# Mutating an antibody Fv against a CHCC-type zinc finger protein

The target is a zinc finger CHCC-type domain-containing protein from Pseudomonadota.

Target sequence (residues unprefixed): MAETHIPYYQNTDGHSVIEIPVKKFKCIGANPPHDHPHIYLDMGKNNSIVCPYCSTLYKYNSTLSEFETIPPNCLVEN

Starting Fv (heavy H: and light L:, each numbered sequentially): VH: EVQLVESGGGLVQPKGSLKLSCAASGFTFSSYPMNWVRQAPGKGLEWVARILKILGSYVTYYADSVKDRFTISRDDSQSMLYLQMNNLKTEDTAMYYCVRMFFDYWGQGTSVTVSS VL: DIQMTQSPASLSASVGETVTITCRASGNIHDTLAWFQQKQGKSPQLLVYNANTLMDGVPSRFSGSGSGTQYSLKINSLQPEDFGSYYCQHIDDTSFTFGGGTKLEIK

A model of the two together, with the target as the first chain:
Amino acid sequence: MAETHIPYYQNTDGHSVIEIPVKKFKCIGANPPHDHPHIYLDMGKNNSIVCPYCSTLYKYNSTLSEFETIPPNCLVEN
Amino acid sequence: EVQLVESGGGLVQPKGSLKLSCAASGFTFSSYPMNWVRQAPGKGLEWVARILKILGSYVTYYADSVKDRFTISRDDSQSMLYLQMNNLKTEDTAMYYCVRMFFDYWGQGTSVTVSS
Amino acid sequence: DIQMTQSPASLSASVGETVTITCRASGNIHDTLAWFQQKQGKSPQLLVYNANTLMDGVPSRFSGSGSGTQYSLKINSLQPEDFGSYYCQHIDDTSFTFGGGTKLEIK
């Protein structure tokens, strides 16, 4: 399934901006149990996108490794 | 208890204007993106507009059918959501709902009828 | 933009029957799909999100399923309170699309 190959990001700490190394991802808002519905977001040709649920601004940063975010630790880990 | 109460609907002639309001309570209104959704009589649901805050500034989105005629706004200090509707058309006749964030809470709606 | 095609537009069934309502998306929506119930004269209520997650208080006779471009809402053992209209919804970053709706009527 496509979602097992798509990283999930969280914004429990309420950052205004999160930089991520991908353009296709899911936002969950806060970590469970305070998450919003999980939304697939695709920046397309743009280098940023806003989650319509939690207003998090995600910016693409190609210099990050696949596990990095700025601020750190916004990738949802298993 | 989350409550959303719409008001300001009524009968208006084509090309007229109307301003809808939604009073919110029971949650921290300023933290939530807000929507308007409408439903024409006997028809399905149609999203109309959304407002959220990015880096301290309000950002708005509109359905193509209402773009440049409708303006969504909010007053976070009074927990109020607004929809200014200009140049109204008969196809704007609908029940208008105030809707929170991910559509988890809906008001009871306010009715707008555009007729000559 | 993703288009949502909901079927059937109307459906007649008896209490105790099982019914299925479907939504087809014009492209992969990655389970970003919700279902709403609207009883006559009332506001819609969120029933299912993430394609298959029930809102608190929703009876277990409701279930959502599907992936990719095809999704379904199944209602087992219909009760009198289940009759009304049902809508699917998909959301992306700038637009919000409802399916055309399914009116579920008592036979």

All structures and outcomes here are computed, with each verdict resting on a modelled interface's score rather than an experiment.

## CDR-L3 and the target's I49 to S55 stretch

Trial 1 combines H:P33R with L:D93S and is far inferior to the starting design by the score. H:P33 only grazes P52, Y53 and S55, whereas arginine hydrogen-bonds to S55. Serine keeps the aspartate's contact with I49. However, H:M101 loses H36 and C54, so the new bond may come at the expense of CDR-H3 packing.

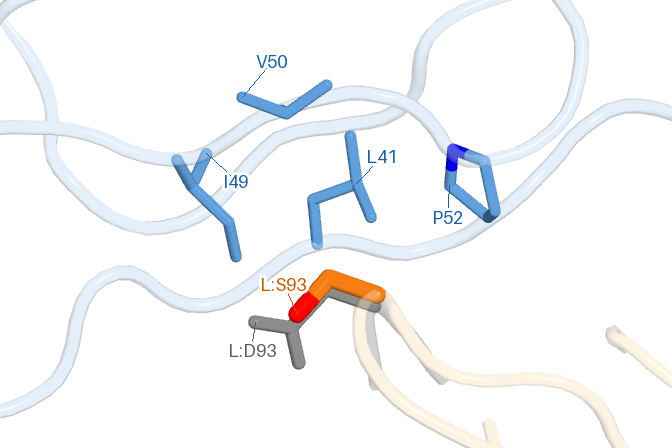
L:D93S beside I49 and P52, with the old side chain gray, the new one orange and target residues blue. Throughout, dashed lines are the polar contacts of just the one model drawn; the text follows the consensus of the predictions, so the two can differ.

Trial 2, H:L52I with L:I91L, underperforms badly in silico. H:I52 largely gives up the leucine's packing on S55, while L:L91 keeps Y53 but loses I39. H:P33 gains Y53, yet H:M101 again leaves H36 and C54. Both mutations merely move a branch point, which suggests that shape matters as well as hydrophobicity.

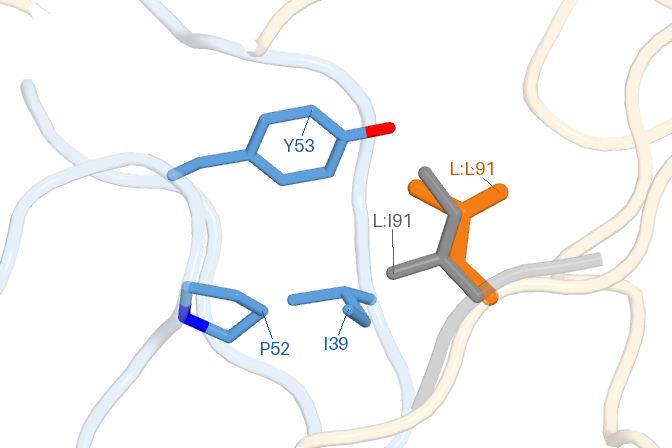
L:I91L with I39, P52 and Y53.

In trial 3, L:D93I alone is predicted to be deleterious. Aspartate lies against I49, and isoleucine extends that contact to L41 and P52. A nonpolar side chain looks well suited to this patch, so the contacts do not explain the result.

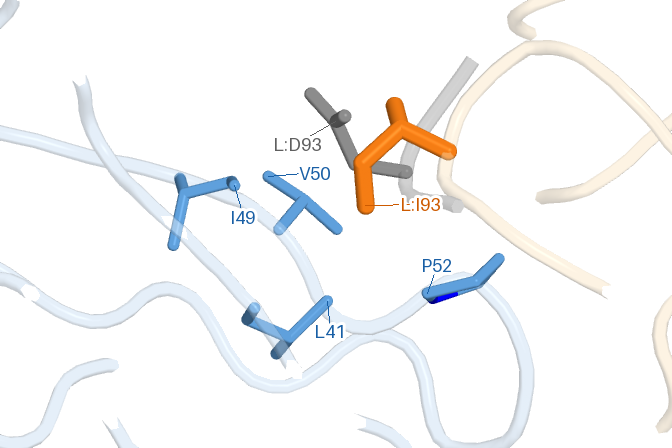
L:D93I among L41, I49 and P52.

Trial 4 makes L:I91V, and the predicted effect is positive. Valine holds I39 and Y53 as isoleucine does, and H:P33 now rests against Y53. Trimming a methyl group may let that ring settle between the antibody chains without sacrificing I39. This becomes the working design.

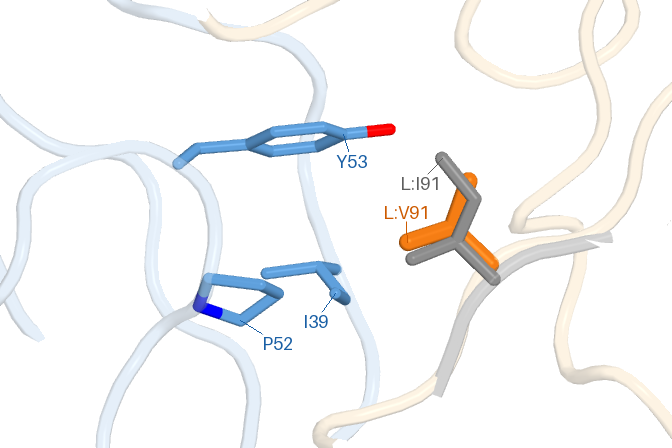
L:I91V next to I39 and Y53.

## CDR-H3 at H36 and P37, and CDR-L3 at I49

Trial 5 pairs H:F102R with L:D93P, giving a much poorer predicted binder than the working design. Phenylalanine spans H36, P37 and Y53; arginine retains only H36 and adds a hydrogen bond to the H34 backbone. Proline touches L41 as well as I49, and H:M101 loses H36 and C54. Lost aromatic packing is a plausible cause, though proline could also strain its loop.

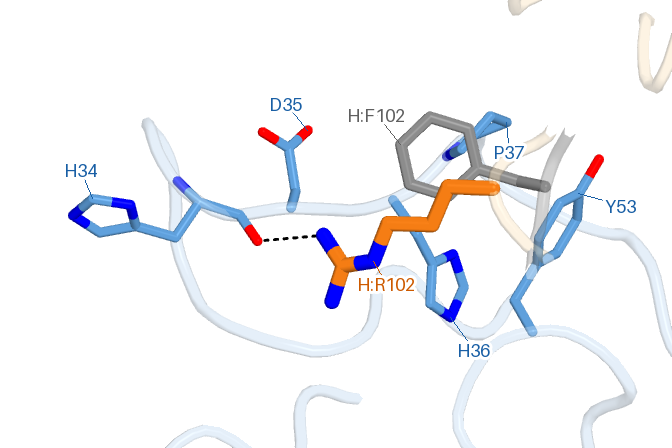
H:F102R near H34, H36, P37 and Y53.

Trial 6, L:D93A by itself, is inferior by the score. Alanine still meets I49, so no lost contact accounts for the drop. The carboxylate may contribute something in this setting that the packing does not reveal.

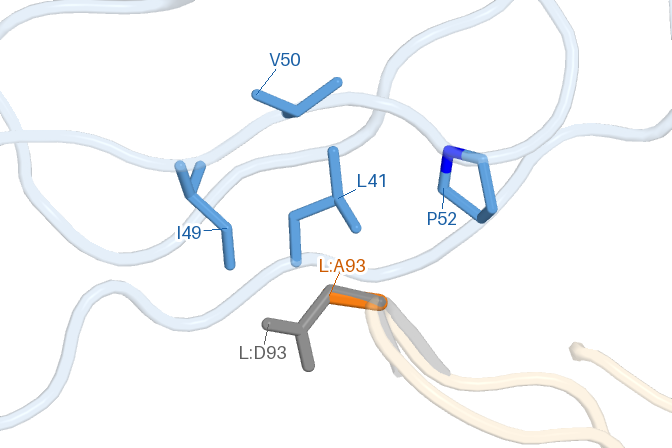
L:D93A facing L41 and I49.

For trial 7, H:M101W plus H:F102T, the predicted effect is negative. Tryptophan keeps H36 and Y53 and bonds to the Y53 backbone, but lacks methionine's contact with C54. Threonine keeps P37 and Y53 while losing H36. Elsewhere, the H:K53 backbone bonds to S55 and H:P33 leaves Y53. The added hydrogen bonds apparently cannot replace the fit of a flexible methionine beside an aromatic ring.

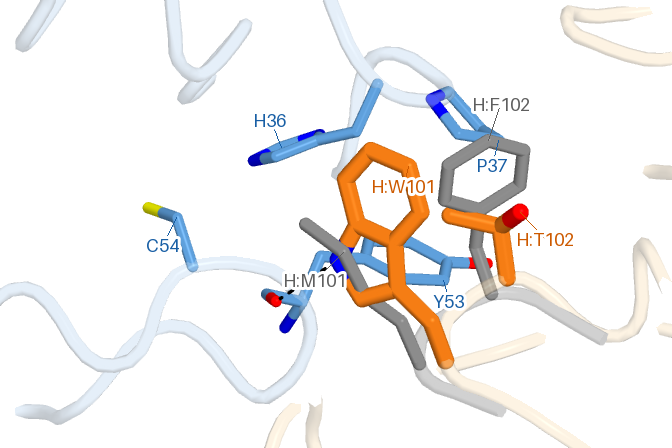
H:M101W and H:F102T with H36, P37, Y53 and C54.

Trial 8 introduces H:F102Y, which is predicted to be neutral. Tyrosine covers H36, P37 and Y53 just as phenylalanine does, suggesting that the ring does the work and the hydroxyl adds little. The working design is unchanged.

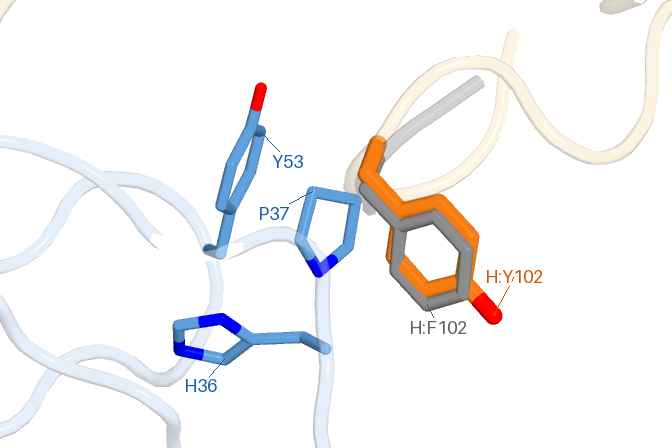
H:F102Y against H36, P37 and Y53.

## CDR-H2 and the surface around S55

Trial 9 joins H:K53N to H:F102Y and outperforms the working design in silico. Lysine scarcely reaches S55, whereas the shorter asparagine hydrogen-bonds to it. The loop's packing also shifts: H:L55 gains S16 and S55, while H:L52 eases off S55 and H:I54 leaves V50. Tyrosine preserves the ring contacts and is neutral alone, so H:K53N probably drives the gain, although cooperation is possible. Both mutations are carried forward.

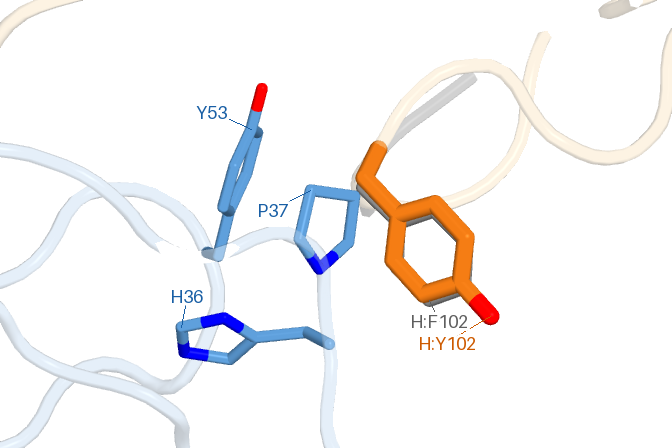
H:F102Y in the paired variant, with H36, P37 and Y53.

Trial 10, H:L52A with H:G56Y, is predicted to be strongly deleterious. Leucine lightly brushes V50, P52 and S55, and alanine brushes only S55. Where glycine hardly meets S55, tyrosine lies against S55 and T56 and hydrogen-bonds to N11 and T56, but H:L55 loses S55. The loop may depend on leucine's bulk or glycine's backbone freedom more than their sparse contacts imply.

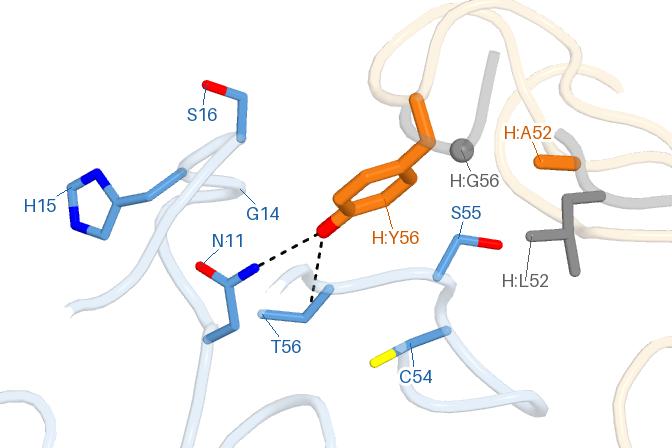
H:G56Y and H:L52A near N11, S55 and T56.

## The light chain along P37 to Y40

With H:L52V and L:T32I, trial 11 is a far poorer predicted binder. Valine keeps only a faint touch on S55. L:T32 sits against I39 and bonds to the Y40 backbone; isoleucine contacts H38, I39 and Y40 but loses that bond. H:M101 also parts from H36 and C54, and L:F96 from P52. A small hydroxyl side chain probably suits this strand better, though H:L52V may share the blame.

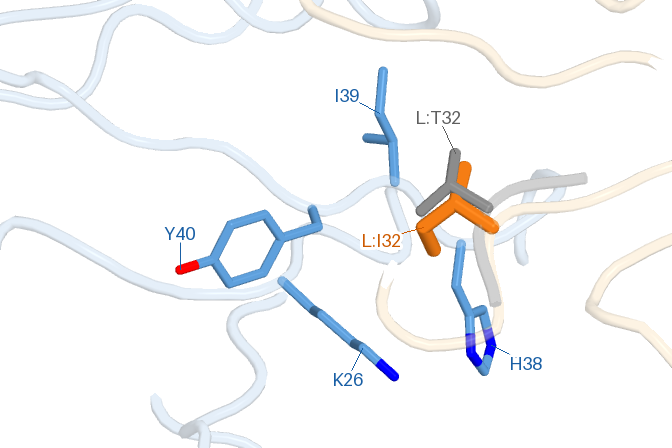
L:T32I alongside H38, I39 and Y40.

Trial 12 brings together L:T32E and L:N50Q, with a strongly negative predicted effect. Glutamine reproduces asparagine's packing on P37 and H38 and its bond to the H38 backbone. Glutamate keeps I39 but loses the Y40 backbone bond. That recurring loss points toward L:T32, although neither trial isolates it.

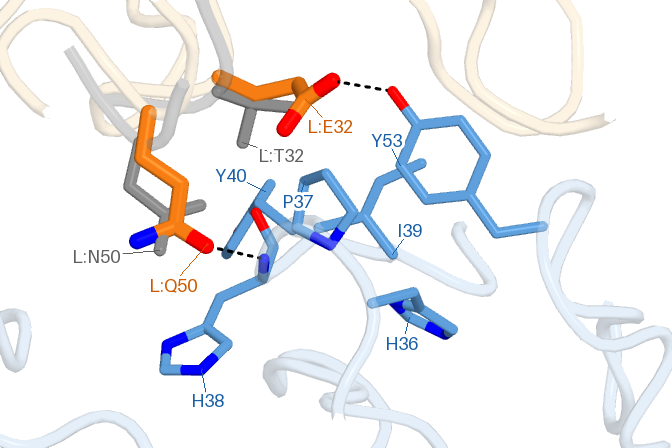
L:T32E and L:N50Q along P37, H38, I39 and Y40.

In trial 13, L:Y49L with L:D93T underperforms in silico. The framework leucine still meets P37, and threonine still meets I49. The losses appear elsewhere, as H:R50 leaves P52 and H:M101 leaves C54, perhaps because the Fv sits a little differently.

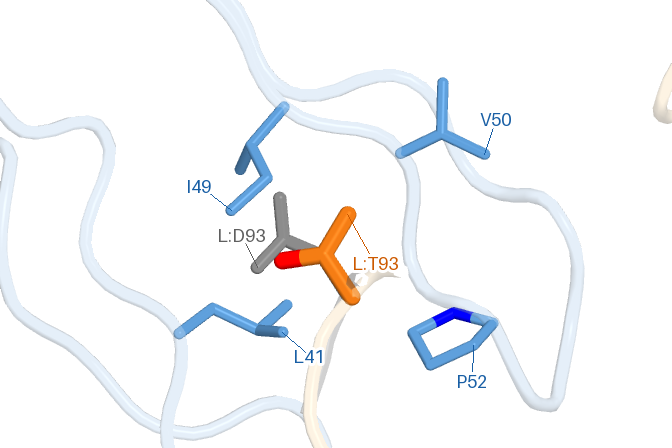
L:D93T near I49 and P52.

## The loops surrounding P52 and Y53

Trial 14, H:Y102N plus L:D93E, is markedly inferior by the score. Asparagine retains H36 and P37 but loses the ring's contact with Y53, while glutamate stays on I49. H:M101 loses H36 and C54, and L:F96 loses P52. This fits a need for an aromatic at H:102, with the caveat that L:93 mutations can be costly alone.

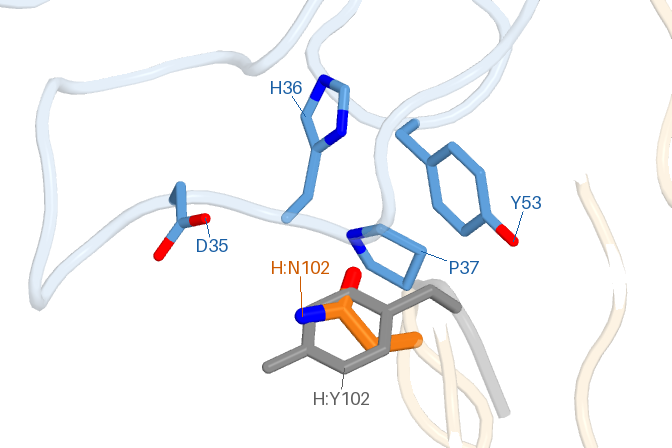
H:Y102N beside H36, P37 and Y53.

Trial 15 combines L:D93A with L:F96V and is superior by the score. Alanine keeps I49, while valine gives up phenylalanine's packing on P52 and makes no lasting target contact. The contacts do not explain the gain. Because L:D93A alone is deleterious in an earlier background, L:F96V or the combination is the likelier source, possibly through relieved crowding. Both mutations enter the working design.

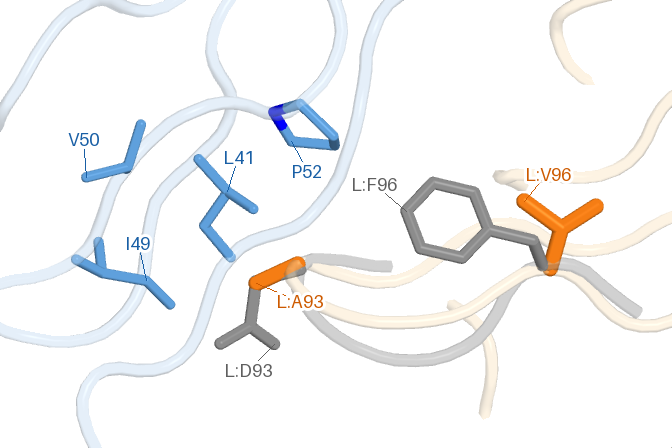
L:D93A and L:F96V with I49, V50 and P52.

Trial 16, H:R50M with L:A93W, yields a poorer predicted binder. Methionine rests on P52 as arginine does, and tryptophan, like alanine, contacts only I49. H:M101 trades H36 for P52. Either the lost charge or the added bulk could be disturbing CDR-H3, and neither mutation is kept.

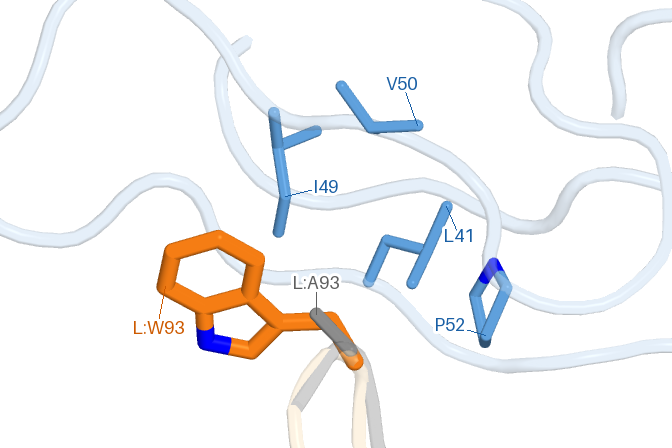
L:A93W near L41, I49 and P52.

## The interface as a whole

The best design overall comes from trial 15 and carries H:K53N, H:F102Y, L:I91V, L:D93A and L:F96V. It is far superior to the start by the score, and its interface is predicted with confidence.

Final sequence: VH: EVQLVESGGGLVQPKGSLKLSCAASGFTFSSYPMNWVRQAPGKGLEWVARILNILGSYVTYYADSVKDRFTISRDDSQSMLYLQMNNLKTEDTAMYYCVRMYFDYWGQGTSVTVSS VL: DIQMTQSPASLSASVGETVTITCRASGNIHDTLAWFQQKQGKSPQLLVYNANTLMDGVPSRFSGSGSGTQYSLKINSLQPEDFGSYYCQHVDATSVTFGGGTKLEIK

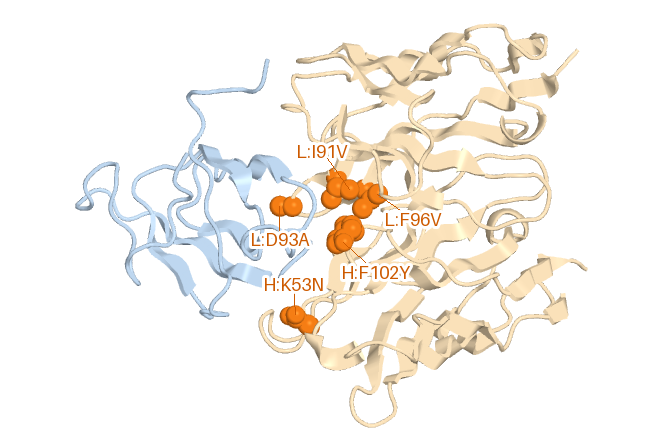
The final complex, with the target pale blue, the binder pale orange and side chains that differ from the start as orange spheres.

The predictions favor close packing around Y53. That means an aromatic ring at H:102 that also covers H36 and P37, methionine at H:101 reaching H36 and C54, and a compact valine at L:91 that retains I39. Around this core they favor short polar side chains: H:N53 bonding to S55, L:T32 to the Y40 backbone and L:N50 to the H38 backbone. Near I49 and P52, L:A93 is favored when accompanied by L:V96.

Variants that remove the H:102 ring, replace H:L52 or L:T32, or pull H:M101 off H36 or C54 are disfavored, although that evidence comes from paired mutations. Large hydrophobic residues at L:93 bring no predicted benefit, and the predictions argue against adding hydrogen bonds at the cost of the central packing.